# Shaping a nanobody against a DUF2802 domain-containing protein

Our target is a DUF2802 domain-containing protein from Mycobacteriaceae, or possibly one domain of it: MDRKTRTDNADAERELANMADGVILTRALAGVAEVQVWKLETLSAAGDDIDDHERVEASAELTMSLCTYSKQVKQMVDSGQSLADIAHLTGLEVDELRLAVSYAP

Our binder is a nanobody, and it starts as: QVQLVESGGGMVQPGGSLRLSCAASGFTLIGYALSWVRRAPGKGPEWVSTIASFNFATNYADSVKGRFTISRDNAKNTLYLQMNSLKPEDTALYYCAARNIFTGEPHWGQGTQVTVSS

Co-folded model of the target and the binder:
């Protein structure tokens, strides 16, 4: 493999690794947001005095995190990665990734 | 038909342990955040613990932190709550709940009774 082809391959591998790391990070952020939203909604349903701004902020964070996550998975698919490839790179399950793509804008 | 069914409740003495299970049928837990909520006699519902749709995040009510462990097994379509060092104050009807992370629509089980007394 000549020097230019080897450099182009290294750039492609680095870009793919960056995309996979982004998916892992936003999935983790979405998970934290899910827990917070569920906790606040349960306390609100029980009649606890929860600040409405806190509930709105938590819901907004969840929406943004899920949207970003779904877009990032879709970007990997659009770049030619199969769901199985993405699952291998991220450690996520194929069925979870399929769901994320189905909700991507 | 969509269903959540809790099991594993019962009577134990203080200091004992129980493991609750919640089996889903008619839908997959993938894509759902899962929670345990309990209702003690004469009280409203109390949030116990939540585990995110992905296995990265959990949180617990202060009253159970360090004693209870929430977990999920997506392959078995089941949610668990390991309860250790049980106290009389833990006596309650324990419900599992699933919430779709994209739509927010919840599903609830019918509950399993946990009674902690000497």
């Amino acid at each position: 493999m000549d020097r230019k082809t080897r450099t182009d391959n290294a750039d492609a591998e680095r870009e793919l690794a960056n995309m996979a790391d982004g998916v892992i990070l936003t999935r983790a952020l979405a998970g934290v947001a899910e827990v917070q939203v569920w906790k606040l909604e349960t306390l609100s349903a029980a009649g606890d005095d929860i600040d409405d701004h806190e509930r709105v902020e938590a819901s907004a964070e969840l929406t943004m995190s899920l949207c970003t996550y779904s877009k990032q998975v879709k970007q990997m698919v659009d770049s030619g990665q199969s769901l199985a490839d993405i699952a291998h790179l991220t450690g996520l399950e194929v069925d979870e990734l399929r769901l994320a793509v189905s909700y991507a804008p | 038909q969509v269903q959540l069914v809790e099991s594993g409740g019962g009577m134990v003495q203080p200091g004992g342990s129980l493991r609750l299970s919640c089996a889903a049928s008619g839908f997959t837990l993938i894509g759902y955040a899962l929670s345990w909520v309990r209702r003690a006699p004469g009280k409203g519902p109390e949030w116990v613990s939540t585990i995110a749709s992905f296995n990265f995040a959990t949180n617990y009510a202060d009253s159970v932190k360090g004693r209870f462990t929430i977990s999920r097994d997506n392959a078995k379509n089941t949610l668990y709550l390991q309860m250790n060092s049980l106290k009389p104050e833990d006596t309650a009807l324990y419900y599992c709940a699933a919430r779709n992370i994209f739509t927010g629509e919840p599903h609830w089980g019918q509950g399993t009774q946990v009674t902690v007394s000497s």

Let's look at the site, which is mostly helical. One stretch of the target presents Arg27, Gly31, Glu34, Val35, Trp38, Glu41 and Thr42, a mix of charged, polar and nonpolar surface. Another contributes Leu92 and Glu93 from a loop, followed by the helical Asp95, Glu96, Leu99 and Tyr103.

Every structure here, and every shift in binding up or down, comes from computation and has not been checked by experiment. Numbering runs sequentially along each chain, with no antibody scheme. Each variant is built on the best design so far, which we call the reference. We begin with the starting nanobody, which cannot be placed on the target with confidence.

## 1. S35I

We start in CDR1 with S35I, and the variant ranks lower than the reference. A small hydroxyl side chain gives way to a larger, branched hydrocarbon. Neither design has a dependable pose, so we have no contacts to explain the result.

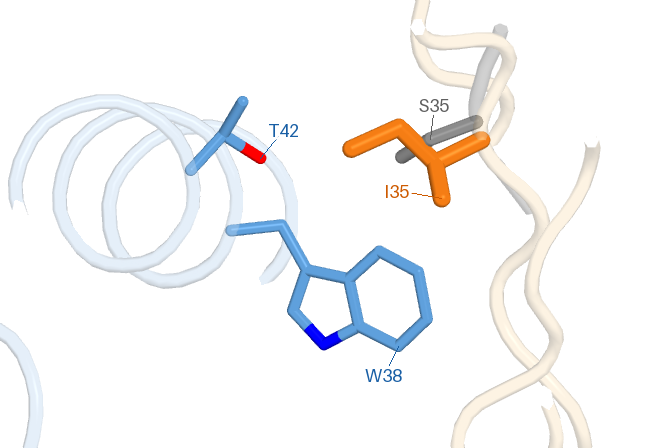
The binder's S35I mutation, with the old side chain in gray, the new one in orange, and target residues Trp38 and Thr42 in blue. Only one of the repeated predictions is pictured each time, with dashes for its possible hydrogen bonds; the text follows the consensus of the predictions, so the two can differ.

## 2. A97F

A97F, at the base of CDR3, gives a predicted loss. An aromatic ring needs much more room than a methyl group, so crowding is possible, but the placement remains too uncertain to tell.

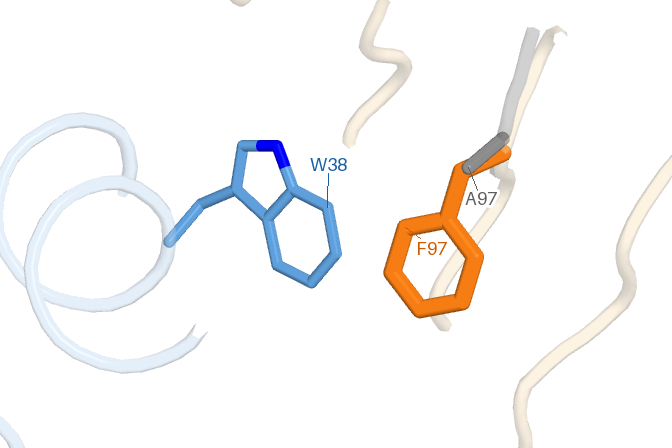
A97F beside the target's Trp38.

## 3. A52L, A57T and T103V

Now we combine A52L and A57T in CDR2 with T103V in CDR3, and the ranking is about level. Two side chains grow and one loses a hydroxyl, yet no reliable pose emerges. We keep the starting design.

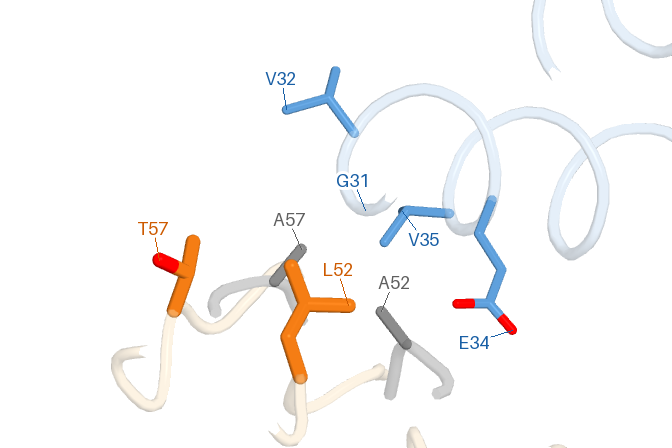
A52L and A57T with target residues Gly31, Val32, Glu34 and Val35.

## 4. F54I, F56P and P106A

Together, F54I, F56P and P106A leave the score essentially unchanged. This time we can describe a contact: the binder's Ile54 rests against the target's Arg27 and Leu92, while its Pro56 and Ala106 find no lasting partner. Having contacts to describe does not in itself make a design better, and the reference stays.

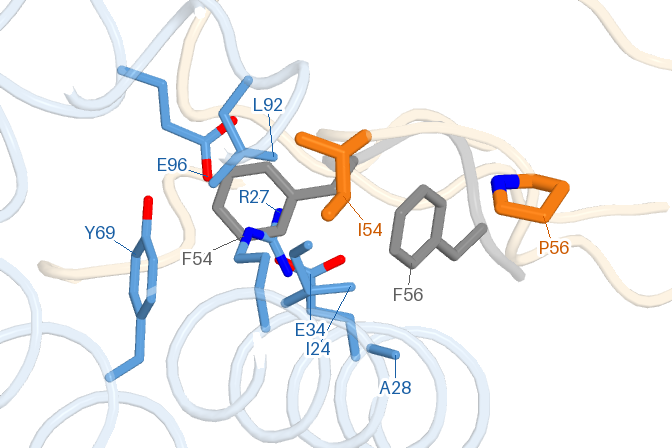
F54I and F56P among target residues including Ile24, Arg27, Ala28 and Leu92.

## 5. F56V

F56V on its own ranks higher and becomes our reference. Curiously, the binder's Val56 makes no consistent contact with the target, so a direct interaction does not explain the gain. Perhaps a compact, branched hydrocarbon helps CDR2 adopt a suitable shape. We carry it forward, and we now have a reference with a defined pose.

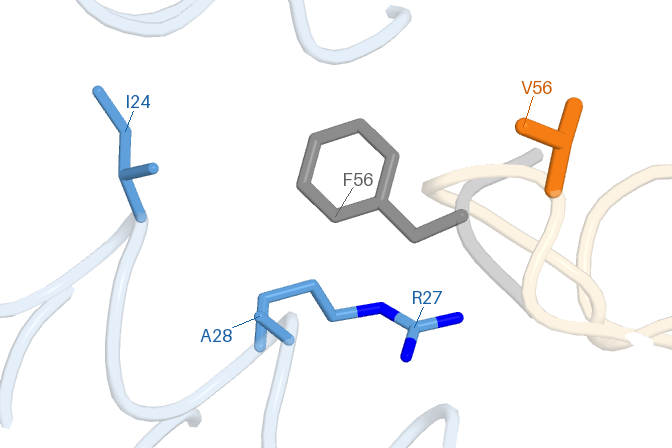
F56V with the target's Ile24, Arg27 and Ala28.

## 6. S35K, S53D and A97L

The combination of S35K, S53D and A97L is far inferior by the score. In the reference, the binder's Ser35 and Ala97 both lie against target Trp38, and Ser35 hydrogen-bonds to it. The binder's Ser53 hydrogen-bonds to target Arg27 and Glu34, with a backbone hydrogen bond to Glu34 as well.

The variant can no longer be placed reliably. Larger side chains may crowd the tryptophan, and aspartate may repel Glu34, but we cannot separate these effects.

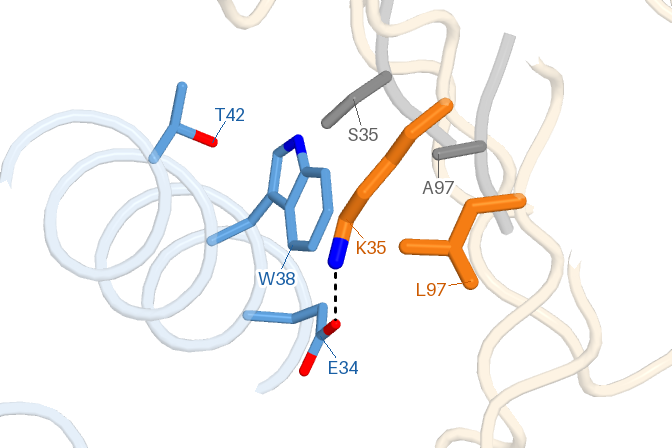
S35K and A97L with target residues Glu34, Trp38 and Thr42.

## 7. S53R

S53R alone ranks lower. You might expect arginine to pair with the target's Glu34, but the pose becomes uncertain, and we see nothing to replace the serine's hydrogen bonds. Arginine is plausibly too long, and it would also bring positive charge near target Arg27.

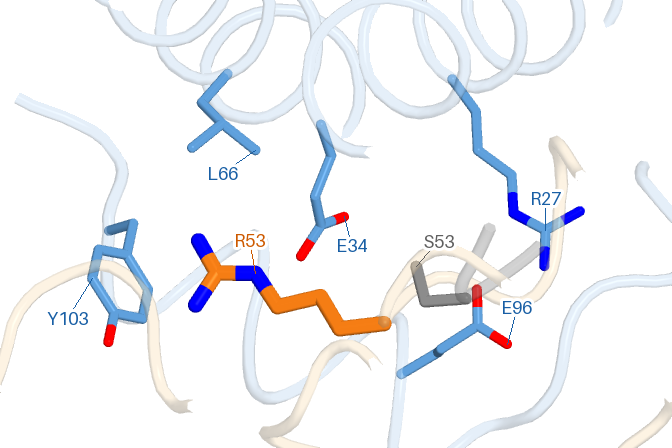
S53R amid target residues including Arg27, Glu34 and Glu96.

## 8. I30S, A52S and V56Y

With I30S, A52S and V56Y we get a predicted loss. The binder's Ile30 lay against target Asp95 and Glu96, whereas Ser30 meets Glu93. Its Ala52 touched target Gly31 and Glu34, and Ser52 keeps only Gly31. Tyr56, like the valine it replaces, has no stable partner.

Elsewhere, binder Asn59 and Phe102 pick up target Val35 and Tyr69 respectively, while binder Arg99 loses its packing against Glu41. The exchange appears unfavorable, though no single mutation can be blamed.

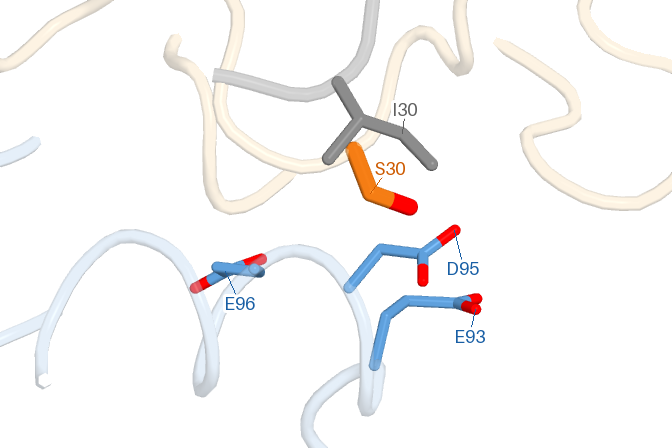
I30S with the target's Glu93, Asp95 and Glu96.

## 9. V56N

The single mutation V56N produces a large predicted loss. The binder's Val56 has no persistent target contact, yet with asparagine here the whole placement becomes doubtful. Contacts do not account for this. Valine also outranks phenylalanine at this position, so we might infer that the loop prefers something both compact and nonpolar.

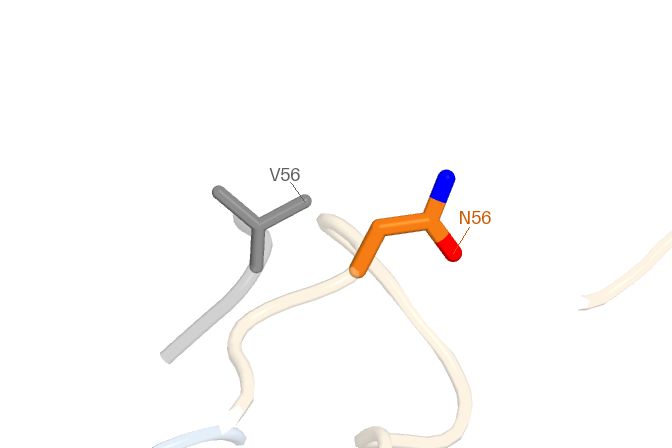
V56N, with no target residue near enough to be drawn.

## 10. S53F

Next comes S53F, which ranks far lower. Phenylalanine has no hydroxyl to offer the target's Arg27 and Glu34, and the variant lacks a trustworthy pose. Taken with the arginine result, this suggests a tight polar space that suits serine in both size and chemistry.

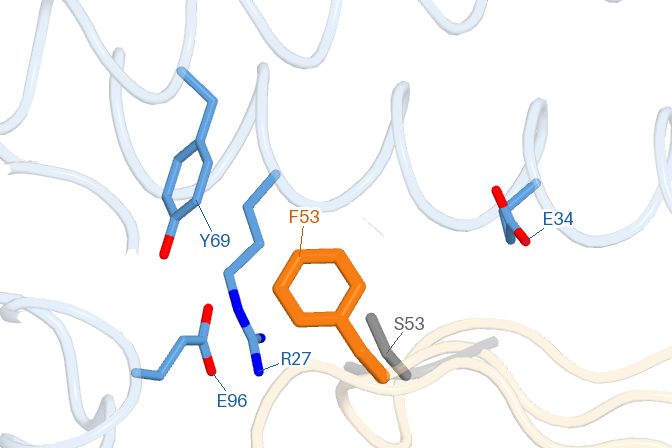
S53F with target residues Arg27, Glu34, Tyr69 and Glu96.

## 11. T58V, A98L and R99N

Changing T58V, A98L and R99N together makes a variant far inferior by the score. The binder's Thr58 and Ala98 only graze target Val35 and Trp38 respectively. Its Arg99 does more, lying along Trp38 and Glu41 and forming a salt bridge with the latter.

No dependable pose survives. Short, neutral asparagine cannot make that salt bridge, which may contribute, but the other mutations could matter too.

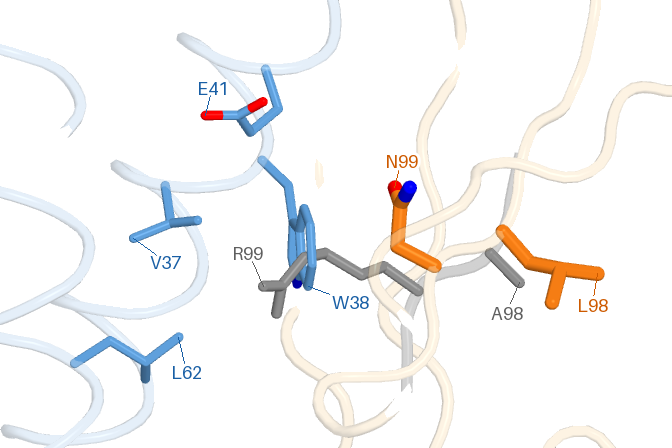
R99N and A98L with the target's Val37, Trp38, Glu41 and Leu62.

## 12. I30Y, A57S and T103S

For I30Y, A57S and T103S, the predicted loss is large. In the reference, binder Ile30 contacts target Asp95 and Glu96, Ala57 sits on target Gly31, and Thr103 just brushes target Tyr103. The variant's placement is unresolved, so we cannot trace the loss to any one of them.

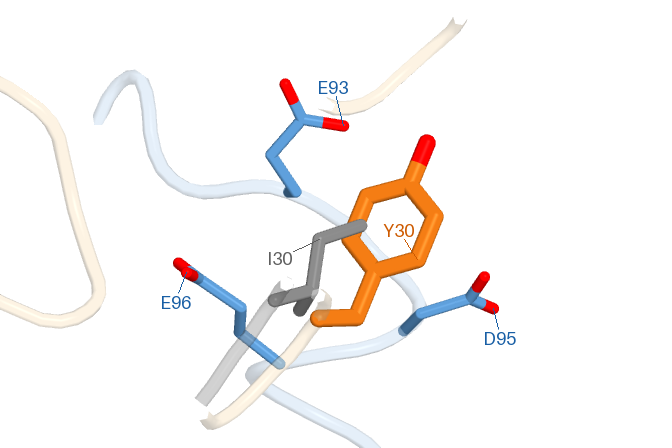
I30Y beside target residues Glu93, Asp95 and Glu96.

## 13. T50V, S53V and F54Y

T50V, S53V and F54Y, all in CDR2, rank far lower as a set. The binder's Thr50 had packed against target Val35 and Trp38, and its Phe54 against Arg27 and Leu92. Now we have no convincing pose. Valine cannot supply the hydroxyl of binder Ser53, which fits the earlier losses there, although this variant does not isolate it.

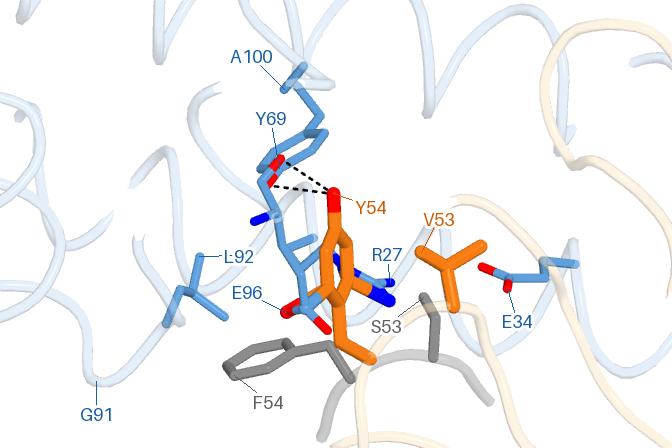
F54Y and S53V among target residues including Arg27, Glu34, Leu92 and Glu96.

## 14. S53N, A57V and T58D

The variant with S53N, A57V and T58D is inferior by the score. Here the pose holds, so we can inspect the trade. Binder Asn53 keeps the backbone hydrogen bond to target Glu34 but loses serine's other hydrogen bonds to Arg27 and Glu34. Val57 reaches target Val32 as well as Gly31, and Asp58 gives up a faint touch on target Val35.

Binder Ala33 also gains packing against Glu34, while Arg99 loses its packing against the target's Glu41. The added contacts apparently fail to make up for those lost.

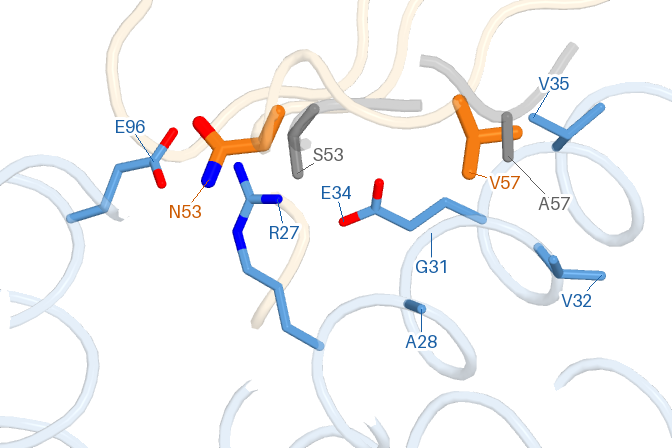
A57V and S53N with target residues including Arg27, Gly31, Val32 and Glu34.

## 15. I30F, S35G and G104R

Now take I30F, S35G and G104R, which together rank far higher. Binder Phe30 keeps isoleucine's contact with target Asp95 and exchanges Glu96 for Leu99, a natural partner for a nonpolar ring. Where binder Gly104 had no regular contact, Arg104 packs against target Val37, Glu41 and Ser59, with a salt bridge to Glu41 and a hydrogen bond to Ser59.

Binder Gly35 gives up serine's hydrogen bond and hardly meets target Trp38. But notice that the binder's Ala33 and its own Val37 now pack against that tryptophan, and Ala33 adds a backbone hydrogen bond to it. Removing a side chain may let the ring settle closer. We cannot divide the credit, and all three mutations enter the reference.

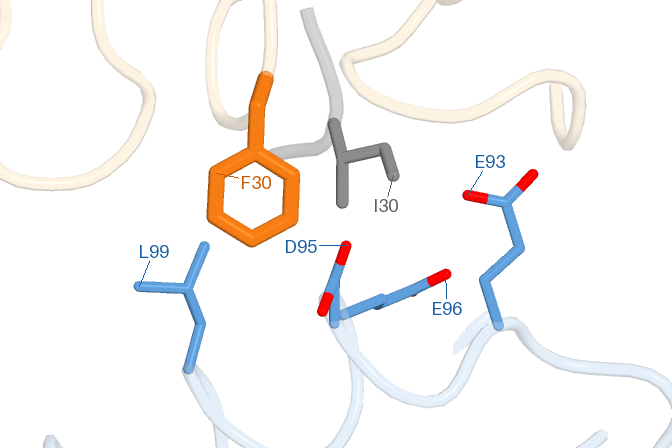
I30F with the target's Glu93, Asp95, Glu96 and Leu99.

## 16. G35L, S53I and F54M

Against this new reference, G35L, S53I and F54M bring a predicted loss. Binder Leu35 packs against target Trp38, and Ile53 leans on target Arg27 without any of serine's hydrogen bonds. Phe54 had been touching the target's Glu93 and Glu96, whereas Met54 meets its Ile24 and Ala28.

The whole nanobody shifts. Its Phe30 moves from target Asp95 and Leu99 to Gly91 and Leu92, its Thr28 gains a hydrogen bond to Glu93, and its Ala33 loses the backbone bond to Trp38. Bulk at positions 35 and 53 may be displacing it. We keep the reference.

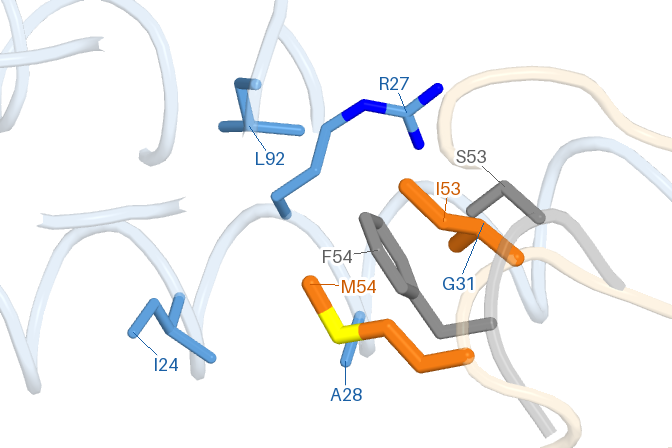
F54M and S53I, with the old binder laid onto the new pose, near target residues Ile24, Arg27, Ala28, Gly31 and Leu92.

## 17. G31D, L34T and P106I

With G31D, L34T and P106I, the variant is superior by the score. Binder Ile106 packs against target Thr42, where proline had no lasting contact. Asp31 loses glycine's light touch on target Leu99, and Thr34, like leucine before it, only skims target Trp38.

Other binder residues adjust. Phe30 trades target Asp95 and Leu99 for Glu93, Ala33 gains packing against Glu34, Ser53 adds a backbone hydrogen bond to Arg27, and Ala97 loses one to Trp38. The new isoleucine contact is a plausible contributor, but it is not tested alone. We carry all three mutations forward.

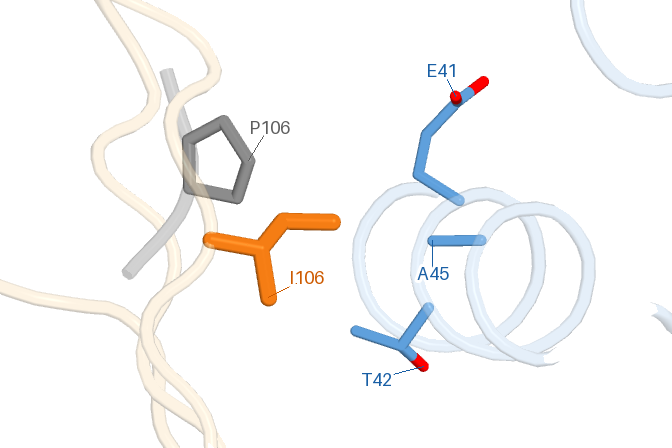
P106I with target residues Glu41, Thr42 and Ala45.

## The resulting design and what the target wants

Variant 17 is our best design overall. It carries I30F, G31D, L34T, S35G, F56V, G104R and P106I, ranks far higher than the start, and has a confidently predicted interface.

Its sequence is: QVQLVESGGGMVQPGGSLRLSCAASGFTLFDYATGWVRRAPGKGPEWVSTIASFNVATNYADSVKGRFTISRDNAKNTLYLQMNSLKPEDTALYYCAARNIFTREIHWGQGTQVTVSS

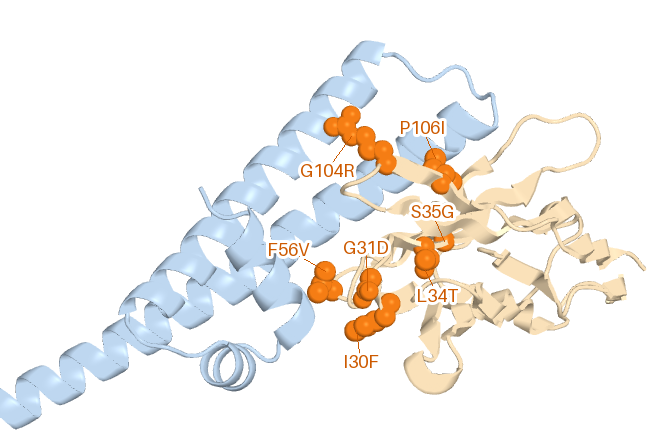
The whole final complex, with the target in pale blue, the binder in pale orange, and side chains that differ from the start as orange spheres.

So what do the predictions favor? First, they favor a snug, largely nonpolar surface around target Trp38, built from binder Ala33, Val37, Trp47, Thr50 and Ala97, with glycine at 35 apparently leaving room. The binder's Pro45, Ile106 and Trp108 extend that packing across target Thr42, Leu43 and Ala46.

Second, they favor a small hydroxyl at binder position 53, where serine links target Arg27 and Glu34. Every variant that replaces it ranks lower. Nearby, binder alanines 52 and 57 fit over target Gly31, and compact, nonpolar Val56, the only gain isolated to one mutation, ends up against Arg27.

Third, the favored design lays binder Phe30, Phe54 and Phe102 along the target stretch from Glu93 to Tyr103, and keeps Arg99 against target Glu41. Binder Arg104 arrives with the large predicted gain, although it is not among the final design's main contacts.

The predictions argue against bulk at binder positions 35, 53 and 97, and against asparagine at 56. Hold most firmly to the lessons from single mutations, and treat those from combinations as suggestions.